Engineer: The target is a eukaryotic NAD(P)-binding domain-containing protein: MAIVVNGDACKAEDVEKAFTAIDGVDAVVSTIGGTTADPIADSQGNINLIDAAVRHGVKKFVLVTSIGTGNSKDAPPPHVYDVLKPVLLEKEKAEERLKAAGDKMTFVIVRPGGLKSEPATGTGVLTEDITVCGSITREDVADLVLKALRSDLANNKVLSAVDSASLDAQFEVFAL

The starting minibinder is: MSDEPEVRLGFDDVAVFLPRDPDADEVVLFTDPGGPISARSALFFAELLGEFRSPELAEELRRALREILAERRRR

Folding the sequences together gives this model.
């Protein structure tokens, strides 16, 4: 059964309602974000979720951000980065807060490449290589997030998600 | 990268909260108010939850997400 809680992640009281809607939360997967015109949900919204998750004893938090965030800022083409910069800078703030909570709560950060609305390809992969940029279907990202939830090997890692079949470049795959 | 620029990079506007008891039949979908939820976001979370819990739960969540999307479109 799904319990739907409508709220503004940027309002701490709304986040608290969501955490108390069930008896005990063990894991969170967040894909909350803003727009290039109003990007604050990528930072404040996710930070509120992260802080509440620590207070509520959550064991593992998976944050979905994007290639181009933080130390991957040079991976996308410059013209793509320039368009996305307002949200990528806010996503970086959320990533930094989550990593700072890493001694209290296991984190995984997943940075997808360009998202496609196509059926899963089955060739989505994770990589620690911050120079890789590519595309990936949303269904393949969901599969990789599930694997990251289930595997201790992904714990406390920052991982880009790309479809290896769409790239000719060599890079190290992060095996789960 | 996609050829089409995405104005909304919060491609999913949902957070999923998983219960401490893995056999519990409840999950929380926390949705941001007031903004559109894309059909892609709804499908992403339905696939994630179906693989994590059960086919029956996944279908219930897909139904709930379709109703949320229908409500937001009427606004």
């Amino acid at each position: 059964m799904a319990i739907v809680v409508n709220g503004d992640a940027c309002k701490a009281e709304d986040v608290e309602k969501a955490f108390t809607a069930i008896d005990g939360v063990d894991a969170v997967v967040s894909t909350i974000g803003g727009t290039t015109a109003d990007p604050i949900a990528d930072s404040q919204g996710n930070i509120n979720l992260i802080d509440a998750a620590v207070r509520h004893g959550v064991k593992k938090f998976v944050l979905v951000t994007s290639i181009g965030t933080g130390n991957s800022k040079d991976a996308p083409p410059p013209h793509v980065y320039d368009v996305l910069k307002p949200v990528l800078l806010e996503k970086e703030k959320a990533e930094e807060r989550l990593k700072a909570a890493g001694d209290k709560m296991t984190f995984v950060i997943v940075r997808p490449g360009g998202l496609k609305s196509e059926p899963a390809t089955g060739t989505g992969v994770l990589t620690e290589d911050i120079t890789v940029c590519g595309s990936i279907t949303r269904e393949d990202v969901a599969d990789l997030v599930l694997k990251a939830l289930r595997s201790d090997l992904a714990n406390n890692k920052v991982l880009s998600a790309v479809d290896s079949a769409s790239l000719d470049a060599q890079f190290e795959v992060f095996a789960l | 990268m996609s050829d089409e620029p995405e104005v909304r990079l919060g491609f999913d506007d949902v957070a999923v909260f998983l219960p401490r008891d893995p056999d519990a039949d409840e999950v929380v979908l926390f949705t941001d108010p007031g903004g559109p939820i894309s059909a892609r976001s709804a499908l992403f979370f339905a696939e994630l939850l179906g693989e994590f819990r059960s086919p029956e739960l996944a279908e219930e969540l897909r139904r709930a997400l379709r109703e949320i999307l229908a409500e937001r479109r009427r606004r």

Analyst: All structures and effects here come from computation, not experiment.

Engineer: Does p.Arg8Ile give the binder better predicted affinity than the starting baseline?

Analyst: No, about equal. Binder loop residue Arg8 only grazes target Gly33 to Thr35, and isoleucine only grazes target Leu115 and Arg138. Neither seems to contribute much, so arginine stays.

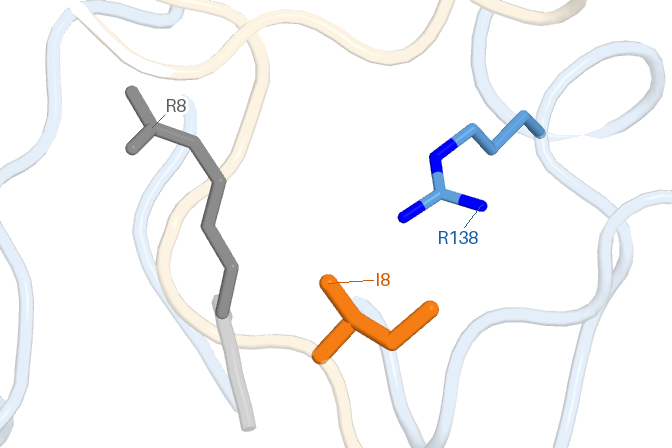
Binder p.Arg8Ile near target Arg138, the old binder overlaid on the new pose, with the old side chain gray, the new orange and target residues blue. Throughout, dashed lines are the polar contacts of just the one model drawn; only those that persist from model to model count as bonds in the text.

Engineer: Identify the impact of p.Asp12Ala.

Analyst: Predicted binding strength is essentially unaffected. Either side chain at this loop position just brushes target Thr31. Binder Asp13 gains hydrogen bonds to Thr31 without evident benefit, and the baseline stands.

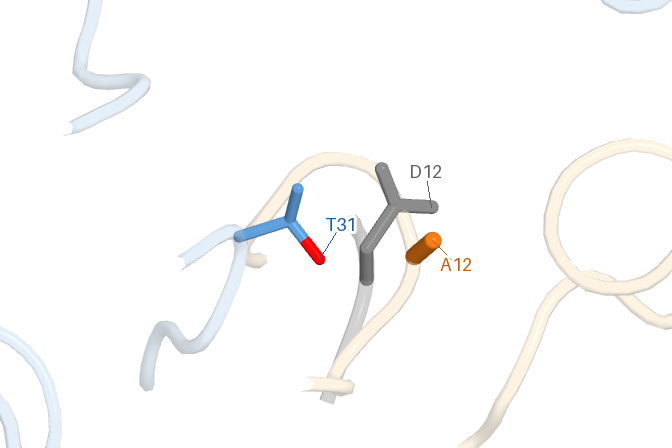
Binder p.Asp12Ala beside target Thr31.

Engineer: Does the p.Val14Phe variant lose affinity?

Analyst: No, it gains predicted affinity and becomes the baseline. This loop residue keeps its backbone hydrogen bonds to target Thr31, and now also lies against it. The larger ring probably covers surface that valine leaves open.

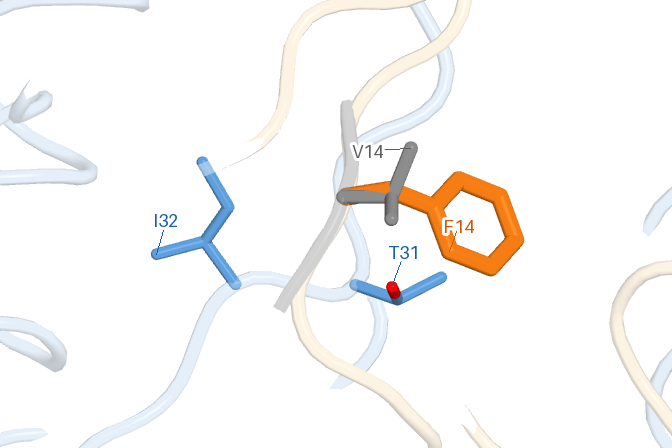
Binder p.Val14Phe with target Thr31 and Ile32.

Engineer: Might p.Phe11Leu with p.Phe44Arg bind more poorly?

Analyst: No; it should bind better, and both carry forward. Binder Leu11 keeps phenylalanine's loop contacts, including target Val64, Leu115 and Val141. On the binder's first helix, Arg44 still meets target Glu139, reaches Ala142 and forms a salt bridge with Asp143. A positive charge plausibly suits that acidic patch, though neither substitution is isolated.

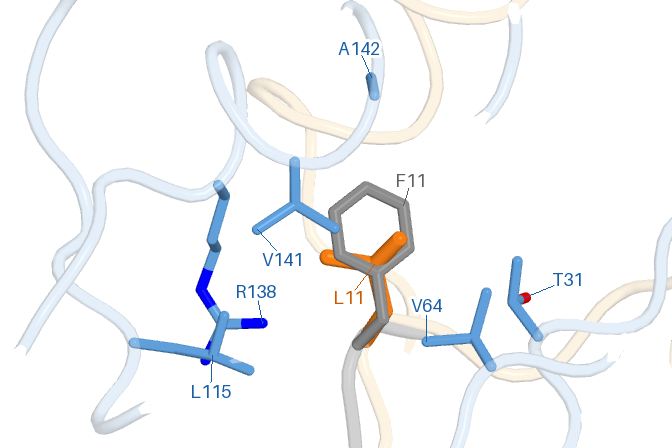
Binder p.Phe11Leu among target Thr31, Val64, Leu115, Arg138 and Val141.

Engineer: Give me a call on p.Phe14Gln with p.Val28Thr: keep, cut, or indifferent?

Analyst: Cut; predicted binding worsens. Binder Gln14 retains the backbone bonds but no longer rests against target Thr31. Thr28, on the binder's second strand, loosens valine's contact with target Ala18 and Ile22. Both sites may prefer nonpolar side chains.

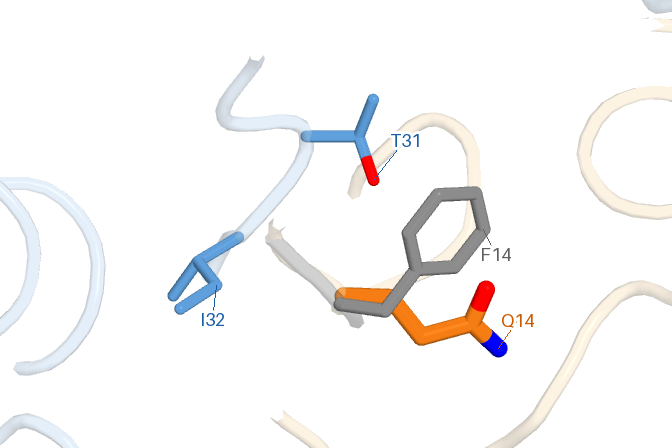
Binder p.Phe14Gln with target Thr31 and Ile32.

Engineer: True or false: p.Phe17Ile with p.Leu48Lys would outperform the baseline.

Analyst: True, as predicted, and both are kept. Ile17, on the binder's first strand, holds target Ala18, Phe19, Val25 and Val28, while binder Ala15 takes over contact with Leu49. Helical binder Lys48 touches target Asp143 and Leu146 as leucine does. Its charge may complement Asp143, although no salt bridge appears.

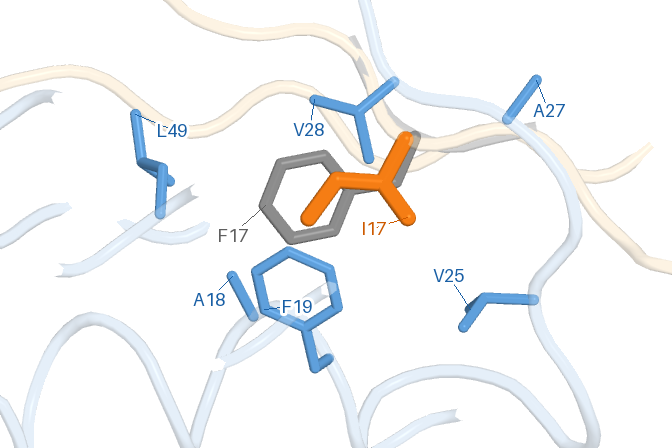
Binder p.Phe17Ile among target Ala18, Phe19, Val25, Val28 and Leu49.

Engineer: Does p.Leu9Gly with p.Val16Leu give better affinity?

Analyst: Yes, better predicted affinity, making a new baseline. Binder Gly9 trades loop contacts with target Leu84, Val87 and Leu88 for a backbone hydrogen bond to Lys91. Binder Leu16 preserves strand pairing with target Val29. The gain may be indirect: binder Arg44 now bridges to target Glu139, and binder Phe45 reaches Thr31 and Ala142.

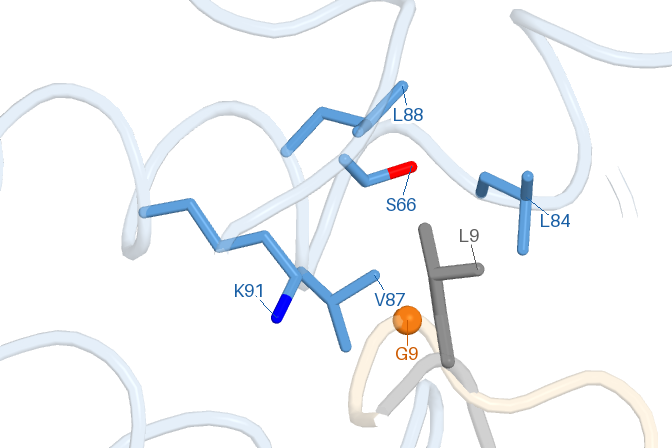
Binder p.Leu9Gly near target Leu84, Val87, Leu88 and Lys91.

Engineer: Identify the impact of p.Leu18Phe with p.Phe45Leu.

Analyst: Predicted binding strength decreases sharply, so both are dropped. Binder strand residue Phe18 adds contact with target Leu149. On the binder's helix, Phe45 spans target Val29, Thr31, Ala142, Val145 and Leu146, whereas leucine reaches only Ala142. Underfilling that largely hydrophobic patch is the likelier cause.

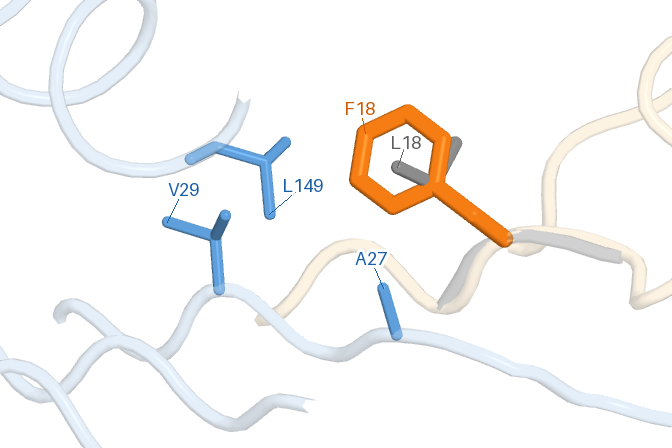
Binder p.Leu18Phe with target Ala27, Val29 and Leu149.

Engineer: Does the p.Leu29Asn variant lose affinity?

Analyst: Yes, much predicted affinity is lost, and leucine stays. The position still pairs with target Ile3 and Val5, but binder Val27 loses target Ala2 and binder Asp32 loses its backbone bond to Gly7. A polar side chain may unsettle this strand.

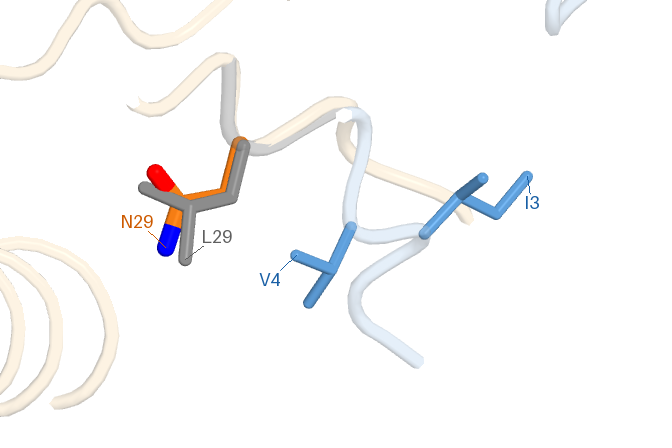
Binder p.Leu29Asn beside target Ile3 and Val4.

Engineer: Might p.Phe14Val with p.Leu16Val bind more poorly?

Analyst: Yes, far poorer binding is expected; the baseline holds. Both binder positions keep their backbone bonds, but Val14 gives up the ring's contact with target Thr31, and the binder's second strand loses contacts with target Ala2, Val5 and Gly7. This fits the earlier preference for Phe14, though position 16 may contribute.

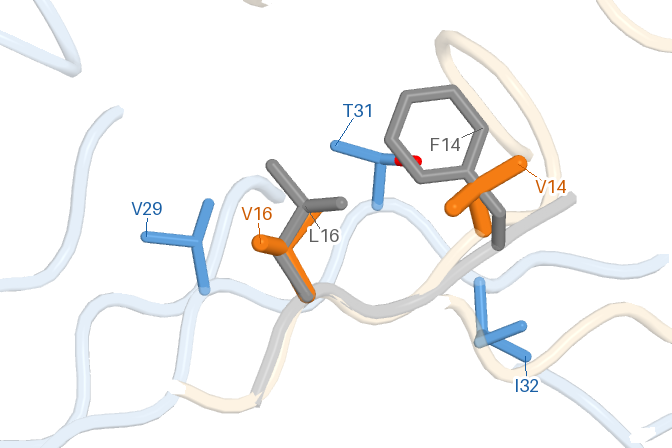
Binder p.Phe14Val and p.Leu16Val along target Val29, Thr31 and Ile32.

Engineer: Keep, cut, or indifferent on p.Val7Asn with p.Leu18Phe?

Analyst: Indifferent; predicted binding is flat, and neither is adopted. Binder loop position 7 only skims target Leu84 either way. Binder Phe18 again reaches target Leu149 and seems tolerable here, pointing to p.Phe45Leu in the earlier drop.

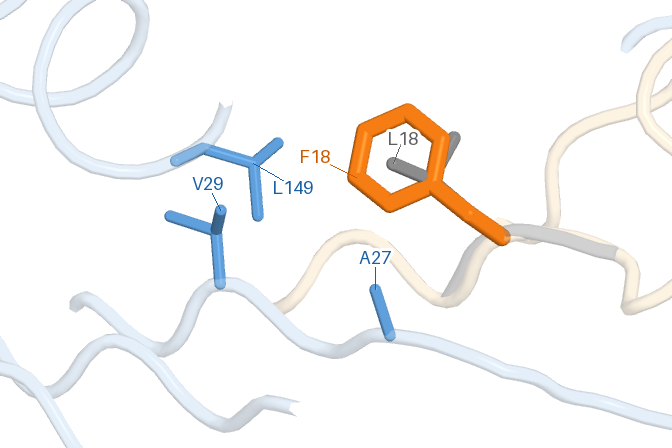
Binder p.Leu18Phe near target Ala27, Val29 and Leu149.

Engineer: True or false: p.Val7Asn with p.Asp32Arg would outperform the baseline.

Analyst: True, by prediction, and both carry forward. Binder Asn7 remains peripheral. Binder loop residue Arg32 removes a like-charge pairing with target Asp8 and hydrogen-bonds to the backbone of target Gly33, while binder Phe14 gains a backbone bond to target Ile32. Relieved repulsion is a plausible, unisolated cause.

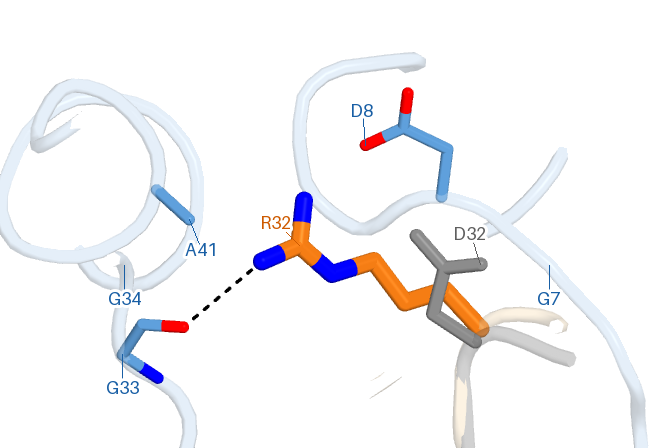
Binder p.Asp32Arg with target Gly7, Asp8 and Gly33.

Engineer: Does p.Glu26Pro with p.Phe52Ile give better affinity?

Analyst: No, far poorer predicted affinity, so neither stays. Binder Pro26 exchanges target Ile22 for Ala2 and Ile3, while helical binder Ile52 still meets target Arg150. Proline may distort the strand, and binder Phe14 loses its bond to target Ile32, but blame is uncertain.

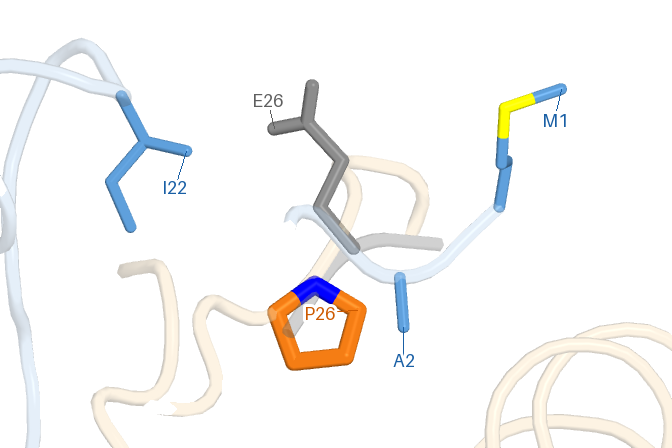
Binder p.Glu26Pro near target Met1, Ala2 and Ile22.

Engineer: Identify the impact of p.Asp13Asn with p.Glu60Ala.

Analyst: Predicted binding strength decreases, and the baseline stands. Binder loop residue Asn13 gains hydrogen bonds to target Thr31, but binder Phe14 and Arg32 lose theirs to target Ile32 and Gly33. On the binder's second helix, Ala60 cannot make glutamate's hydrogen bond to target Ala2. Either substitution could be responsible.

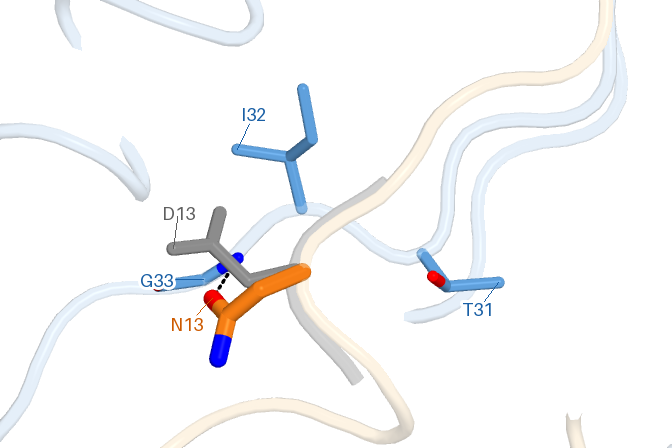
Binder p.Asp13Asn with target Thr31, Ile32 and Gly33.

Engineer: Does p.Asp13Asn with p.Leu18Phe lose affinity?

Analyst: Yes, a large predicted loss, so both are dropped. Binder Asn13 switches from target Gly33 to Thr31, and binder Phe14 and Arg32 again lose those bonds. Binder Phe18 reaches target Leu149 as in the neutral step, so suspicion falls on Asn13.

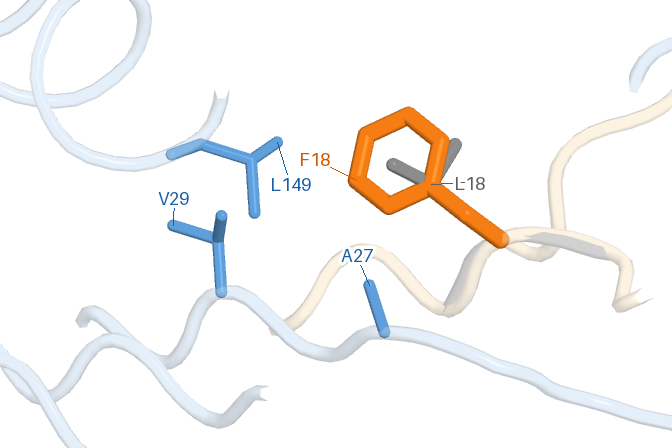
Binder p.Leu18Phe beside target Ala27, Val29 and Leu149.

Engineer: Which design is best overall?

Analyst: The baseline from the p.Val7Asn and p.Asp32Arg step, predicted to bind far better than the start: MSDEPENRGGLDDFALILPRDPDADEVVLFTRPGGPISARSALRFAEKLGEFRSPELAEELRRALREILAERRRR

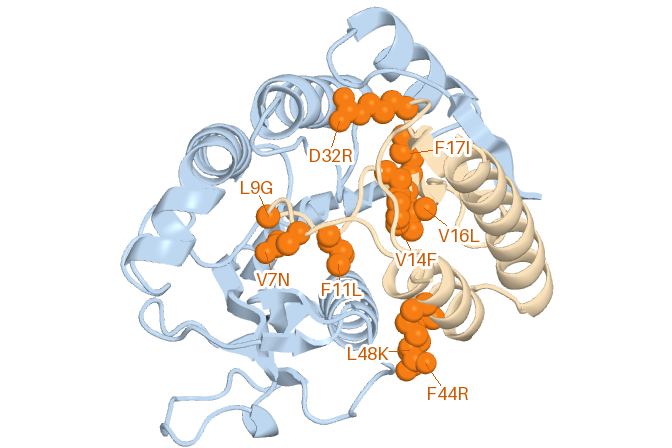
The final complex, target pale blue and binder pale orange, with side chains changed from the start as orange spheres.

Engineer: What does this target want from a binder?

Analyst: The predictions favor backbone pairing along target Met1 to Gly7 and Gly24 to Ile32, supported by nonpolar binder residues such as Ile17, Val28, Leu29 and Phe30. They favor phenylalanine at binder 14 against target Thr31, and at binder 45 over target Val29, Val145 and Leu146, with leucine sufficient at binder 11. Positive side chains appear to suit binder 44 and 48, facing target Glu139 and Asp143, and binder 32, near target Asp8.

They disfavor asparagine at binder 29 and, judging from paired substitutions, smaller side chains at 14 or 45, asparagine at 13, and the combination of Pro26 with Ile52. Binder positions 8 and 12 make little difference in the variants tried.